Biochemist: How does the starting design, a nanobody, sit on its target, an HTH LytTR-type domain-containing protein from Bacillales?

The target: MIRVGLVDDERLDLEKMVAIMKQIEGVEMVFATQSSEEAYREIKKNEIIFIERTGRTTTIVTTGEKYTTYQTLNELEKKLVERDFFRSHRSFIINIHYVKNFSLYTKHSYLVSFYQTKDTAMMSKEKMEEFQAKYF

The starting nanobody: QVQLVESGGGLVQAGGSLRLSCAASGSISNILGMGWYRQAPGKQRELVAAIFLTGSTKYADSVKGRFTISRDNAKNTVYLQMNSLKPGDTAVYYCNLIPVGLRGLPRYWGQGTQVTVSS

Computed backbone of the complex, before any changes:
Amino acid sequence: MIRVGLVDDERLDLEKMVAIMKQIEGVEMVFATQSSEEAYREIKKNEIIFIERTGRTTTIVTTGEKYTTYQTLNELEKKLVERDFFRSHRSFIINIHYVKNFSLYTKHSYLVSFYQTKDTAMMSKEKMEEFQAKYF
Amino acid sequence: QVQLVESGGGLVQAGGSLRLSCAASGSISNILGMGWYRQAPGKQRELVAAIFLTGSTKYADSVKGRFTISRDNAKNTVYLQMNSLKPGDTAVYYCNLIPVGLRGLPRYWGQGTQVTVSS
């Protein structure tokens, strides 16, 4: 079963995509909404592990599905006002509850590994110092 | 689970020195930070010194230059060398540790060791 989450601020495009996805056998519609606020409430039900920005696309890695959006990490950070999220890098936001390990990657950065996914994130050296001070 | 065993507290005259030790045991793979907090009667627990995974250290302004934190990674042990002690340093000193690899970044505390500085 393929699970797909749809987040789109343009109502027409969202409705069109939902209609197409409902016609495809074996696809489970997780949620459909024209509101970023509604989308983030639904995503929080499937605990977020980390968020990555690559070019114009943001990937939200959860305990269930991966979701994509065009919203920036700055925009998402405002929606994720919980204490459990930390901006670890210009391209990453991590959920501290899922962090398994930090390992040195370069002299200026750390790889972040997680429970429940093989995917990794990054922590810059500057953000690691901030992280240690904040959570100690 | 993680256990912290503190030692080295006691009674000392002003100007004297003490060395606190805190040994961590249990299932510990990686340590985000270890350090010392203190609490005097009627006051809030306050940070004294910390040493982090990166090797960086942090000190309360009131102890900077007098106290030195160090770590023996092989023994998962942290030390606090306290020099030029003042009566205002009198408190219960608590070791704490935050491991990596335990969900939620739980904070572990020792039972505390009394440091009393007489004038």

Structural biologist: All structures and binding effects here are computed rather than measured. Numbering runs sequentially along each chain, not by an antibody scheme.

The nanobody surrounds F136, the last residue of the target chain, with framework Y37 and L47, CDR2 A50 and F52, and CDR3 N96, I98 and R107. Its Y37 and R107 also hydrogen-bond to that residue's backbone. Nearby, binder L32 lies against F131 and Q132 on a target helix, while binder L53, T54 and S56 supply hydrogen bonds to that helix's E129 or Q132. Binder N30, V100 and G101 meet the target strand from K100 to F102, and binder R103 pairs with target E47.

Biochemist: What does L32F do in CDR1?

Structural biologist: It underperforms in silico, so the starting design remains the running best. Phenylalanine keeps leucine's contacts with target F131 and Q132 and adds F102. New contacts appear elsewhere, but binder Y37, L53 and T54 lose hydrogen bonds, suggesting that the ring fits only by shifting the interface.

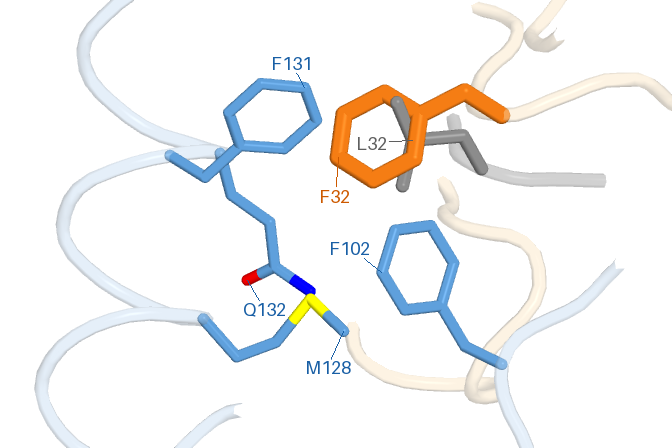
L32F is shown with the old side chain in gray, the new one in orange, and target F102, M128, F131 and Q132 in blue. Only one of the repeated predictions is pictured each time, with dashes for its possible hydrogen bonds; the text goes by what most predictions agree on, which may be fewer bonds.

Biochemist: And G101Y, in CDR3?

Structural biologist: The calculation strongly disfavors it. Glycine uses its backbone to hydrogen-bond with target Y115 and the backbone of K100. With tyrosine, no reliable binding arrangement emerges, perhaps because the loop runs too close to the target to admit a ring.

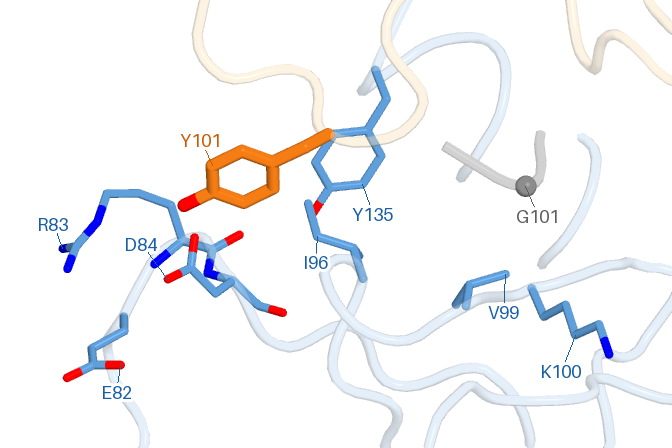
G101Y is overlaid on the earlier pose, near target I96, V99, K100 and Y135.

Biochemist: How does R107L fare, further along that loop?

Structural biologist: This candidate is a far poorer predicted binder. Arginine rests against target F136 and hydrogen-bonds to the backbones of Y135 and F136. A leucine side chain cannot donate those bonds, which may be why its complex is uncertain.

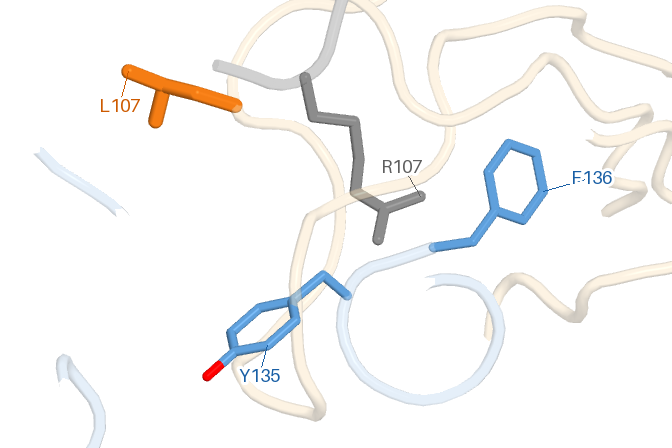
R107L is placed on the earlier pose beside target Y135 and F136.

Biochemist: What about F52S in CDR2?

Structural biologist: It is predicted to be very harmful. The binder's ring lies against target Q132 and F136, and with serine the nanobody has no dependable placement. A small polar residue probably leaves one wall of the pocket for target F136 missing.

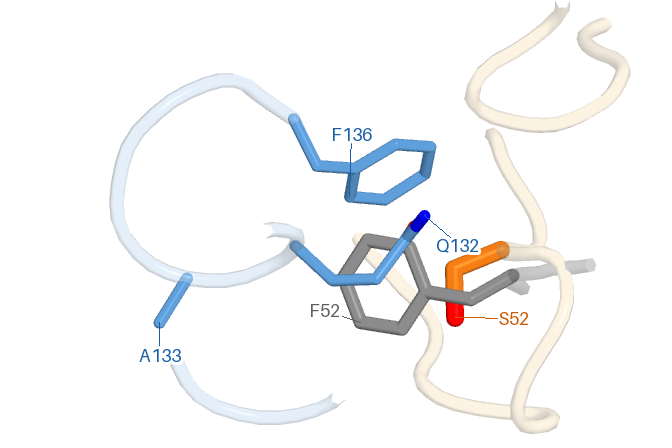
F52S appears with target Q132, A133 and F136.

Biochemist: What happens with G101P in CDR3?

Structural biologist: It underperforms badly in silico, and its docking is unresolved. Proline has no backbone NH and restricts the chain's angles, so it may prevent the loop shape that lets glycine bond to target K100 and Y115.

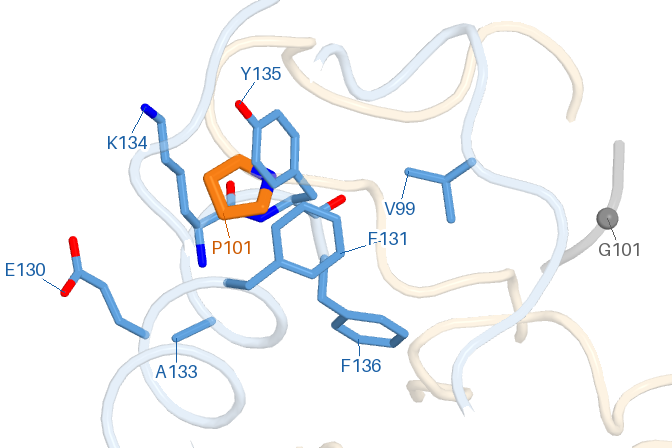
G101P is superimposed on the earlier pose, with target V99, F131, Y135 and F136.

Biochemist: And N96V, at the base of CDR3?

Structural biologist: The calculation favors it, and it becomes the running best. Both side chains touch target F136, but valine plausibly suits the aromatic ring better than a polar amide, which is costly to shield from water. Elsewhere, binder T54 gains contact with target M128, while binder R107 gives up its bond to target Y135 and its packing against F136.

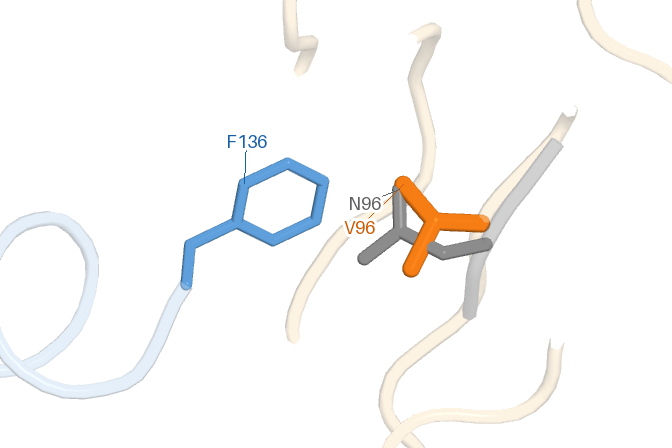
N96V is shown next to target F136.

Biochemist: With N96V carried forward, what does V100P do in CDR3?

Structural biologist: It gives a much poorer predicted binder. Valine lies along target N101 and F102 in the starting design, whereas the proline candidate cannot be placed with confidence. Proline may distort the stretch of loop that follows this target strand.

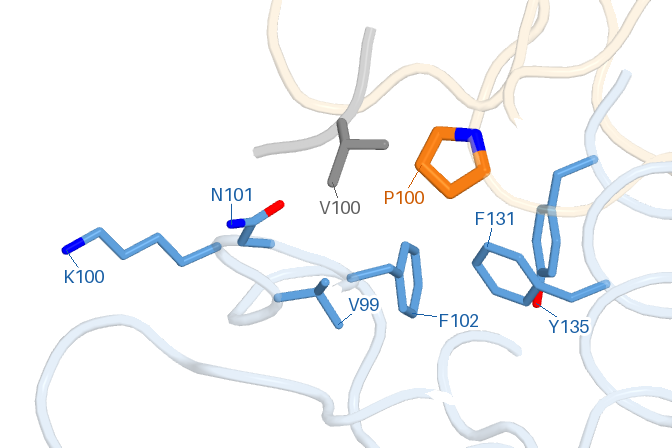
V100P is laid onto the earlier pose near target V99, K100, N101 and F102.

Biochemist: How about L32Y in CDR1?

Structural biologist: It is heavily disfavored by the calculation. Leucine fits against target F131 and Q132, but tyrosine yields no trustworthy complex. As with phenylalanine, bulk is a likely problem, and the hydroxyl may add the cost of burying a polar group.

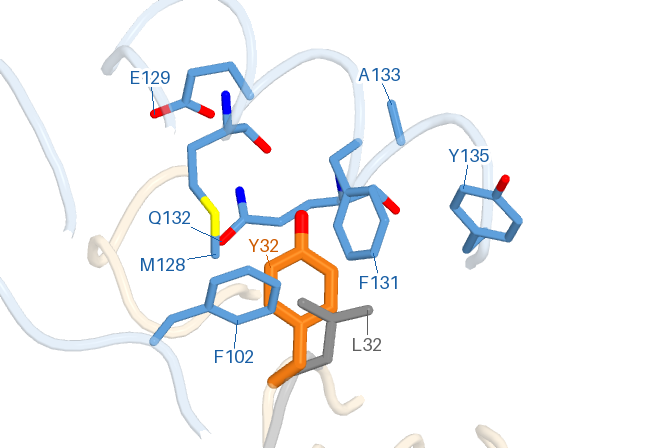
L32Y is overlaid on the earlier pose among target F102, M128, F131 and Q132.

Biochemist: What comes of I98V in CDR3?

Structural biologist: It outperforms the running best in silico and is kept alongside N96V. Valine is a carbon shorter than isoleucine and still touches target F136. It may fit more comfortably, but the contacts are unchanged and do not explain the gain.

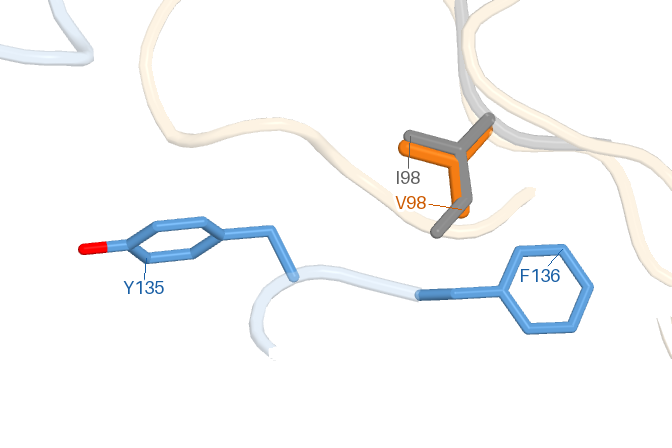
I98V is drawn with target Y135 and F136.

Biochemist: On that double mutant, what is the effect of R103G in CDR3?

Structural biologist: It is predicted to be harmless, though no improvement, so the running best keeps arginine. The salt bridge to target E47 disappears, and packing against target H97 dwindles to a graze. Binder Y37 and G104 also lose hydrogen bonds, while binder L53 picks up target F102. The salt bridge apparently adds little on balance, as is common where water competes for the charges.

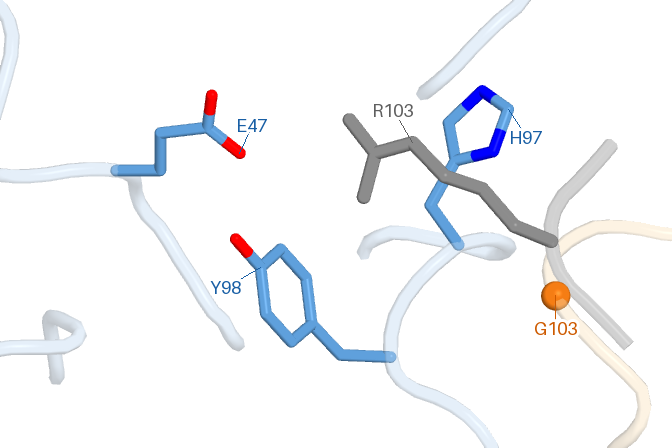
R103G appears alongside target E47, H97 and Y98.

Biochemist: What does the calculation make of L32V in CDR1?

Structural biologist: It strongly disfavors the mutation. Valine still meets target Q132 but no longer reaches F131, and binder Y37 loses its bond to the backbone of target F136. Being hydrophobic seems insufficient here without leucine's length.

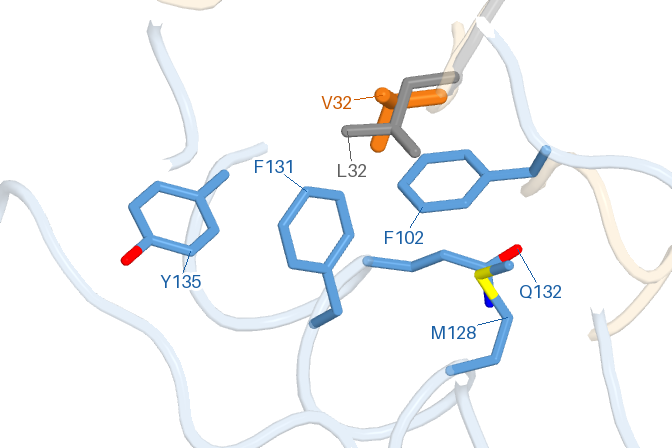
L32V is shown among target F102, M128, F131, Q132 and Y135.

Biochemist: And R107V in CDR3?

Structural biologist: This candidate underperforms by a wide margin in silico. Arginine's hydrogen bond to the backbone of target F136 is gone, and valine finds no lasting contact. Binder Y37 and L47 also let go of that residue. Taken with R107L, this suggests that the long, positive side chain helps hold the target's chain end against the framework.

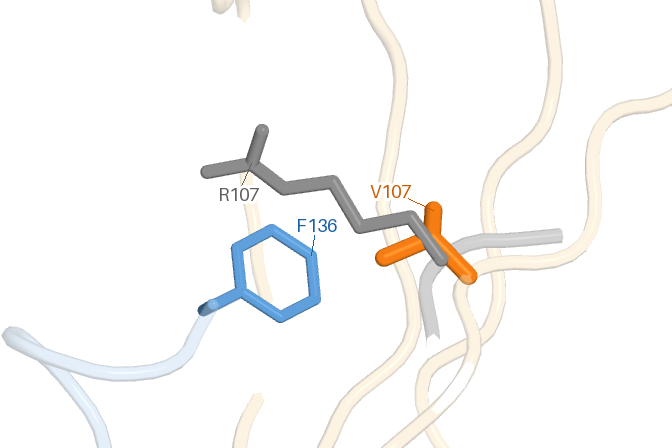
R107V is pictured with target F136.

Biochemist: Where does L32S, in CDR1, come out?

Structural biologist: It is a far poorer predicted binder. The serine's backbone hydrogen-bonds to target Q132, but leucine's packing against F131 and Q132 is lost, as are bonds from binder L53 and T54 to the same helix. Leucine may therefore also help seat CDR2.

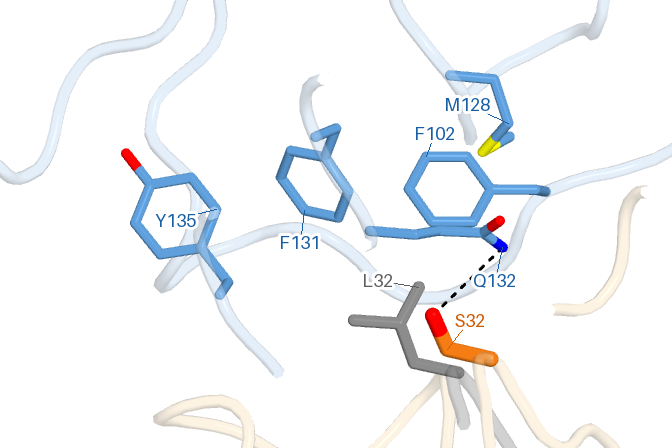
L32S is displayed with target F102, M128, F131, Q132 and Y135.

Biochemist: What about G101L in CDR3?

Structural biologist: It is predicted to be harmful. Leucine only brushes target H97 and V99, and glycine's backbone bond to target Y115 is lost. Binder N30 moves its hydrogen bond from target N101 to the K100 backbone, and binder L105 leaves target I96. Tyrosine, proline and leucine all trail glycine, which points to a need for its small size or flexibility.

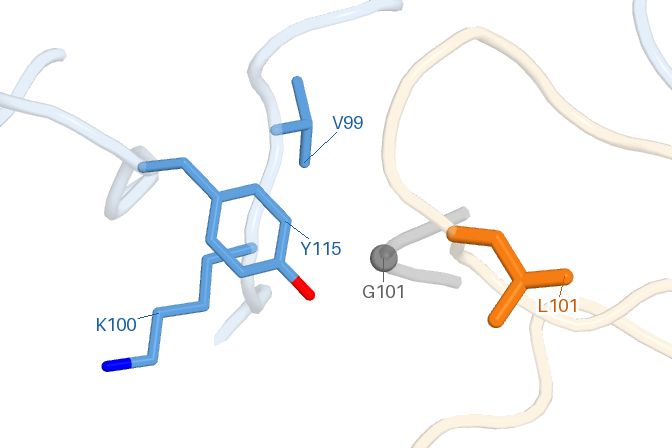
G101L is seen near target V99, K100 and Y115.

Biochemist: How does G33R do in CDR1?

Structural biologist: The calculation disfavors it sharply. Glycine makes only glancing contact with target F136, and the arginine candidate has no well-defined binding mode. A long, charged side chain probably intrudes on the space that the target's ring occupies.

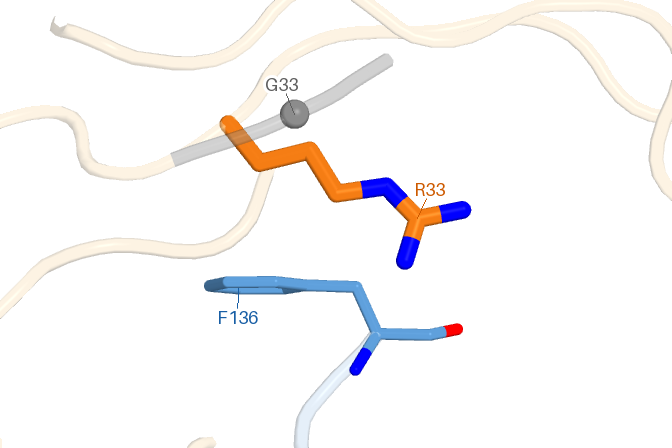
G33R is drawn beside target F136.

Biochemist: And nearby G35N?

Structural biologist: It greatly underperforms in silico. This glycine also just grazes target F136, and asparagine leaves the complex uncertain. The lack of a side chain may be what leaves room for the ring, so sparse contact need not mean that a position is free to change.

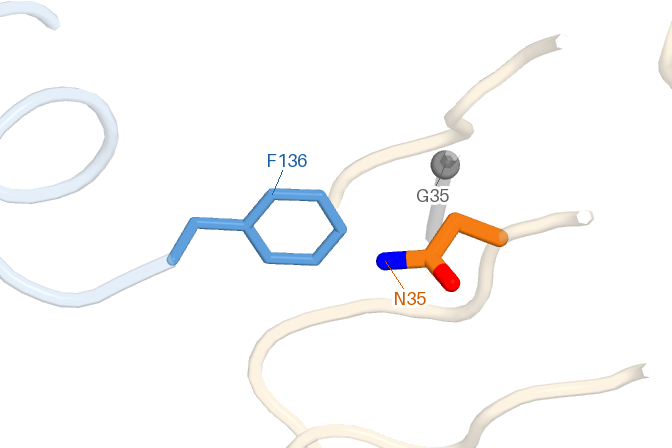
G35N appears with target F136.

Biochemist: What does A50L do in CDR2?

Structural biologist: It is predicted to be severely harmful. Alanine's methyl group already reaches target F136, and with leucine no convincing placement is found. The extra hydrophobic bulk likely overfills the pocket.

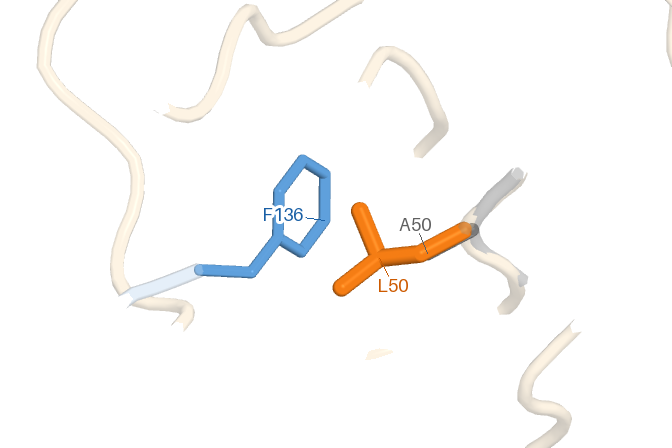
A50L is superimposed on the earlier pose next to target F136.

Biochemist: How does N30Q fare in CDR1?

Structural biologist: It is a better predicted binder and becomes the running best. Asparagine hydrogen-bonds to target N101, whereas glutamine lies against N101 and bonds to the backbone of target F102. Binder V100 also regains contact with target N101. The extra methylene seems to bring the amide within reach of the strand's main chain.

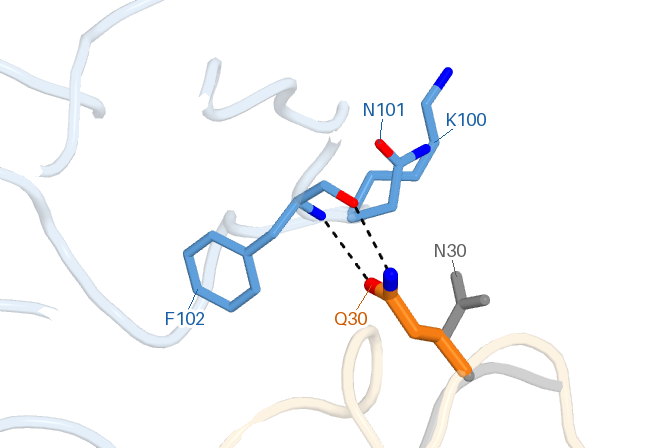
N30Q is shown with target K100, N101 and F102.

Biochemist: Which design is best overall?

Structural biologist: It is N30Q+N96V+I98V, a far better predicted binder than the start, with a confidently modelled interface.

Its sequence: QVQLVESGGGLVQAGGSLRLSCAASGSISQILGMGWYRQAPGKQRELVAAIFLTGSTKYADSVKGRFTISRDNAKNTVYLQMNSLKPGDTAVYYCVLVPVGLRGLPRYWGQGTQVTVSS

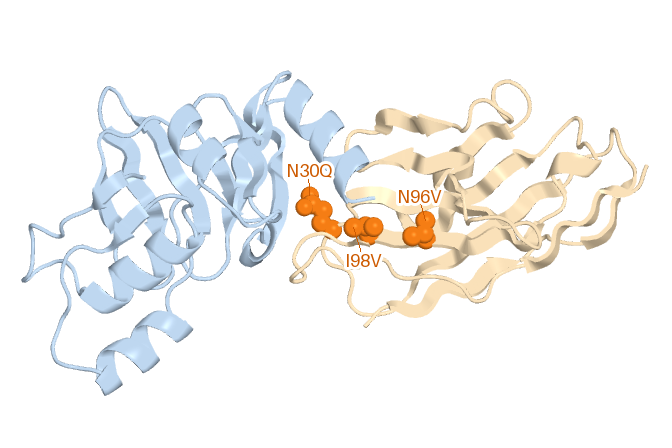
The whole final complex shows the target in pale blue and the binder in pale orange, with the side chains of N30Q, N96V and I98V as orange spheres.

Biochemist: So what does this target want from a binder?

Structural biologist: The predictions favor a snug, largely nonpolar pocket for target F136, lined by binder Y37, L47, A50, F52, V96 and V98. They favor keeping the aromatic ring at binder position 52, alanine at 50 and glycines at 33 and 35, with R107 bonding to the target's terminal backbone.

Along the target helix, they prefer leucine at binder position 32 against target F131 and Q132, over every larger or smaller residue tried. The neighboring hydrogen bonds from binder L53, T54 and S56 persist, though no mutation tests them directly. By the target strand, they favor binder Q30 reaching the backbone, with V100 and G101 intact.

The changes to avoid, by these predictions, are crowding the pocket or making it more polar, swapping binder R107 for an aliphatic residue, and putting proline at binder position 100 or 101 or bulk at 101. The salt bridge from binder R103 appears dispensable.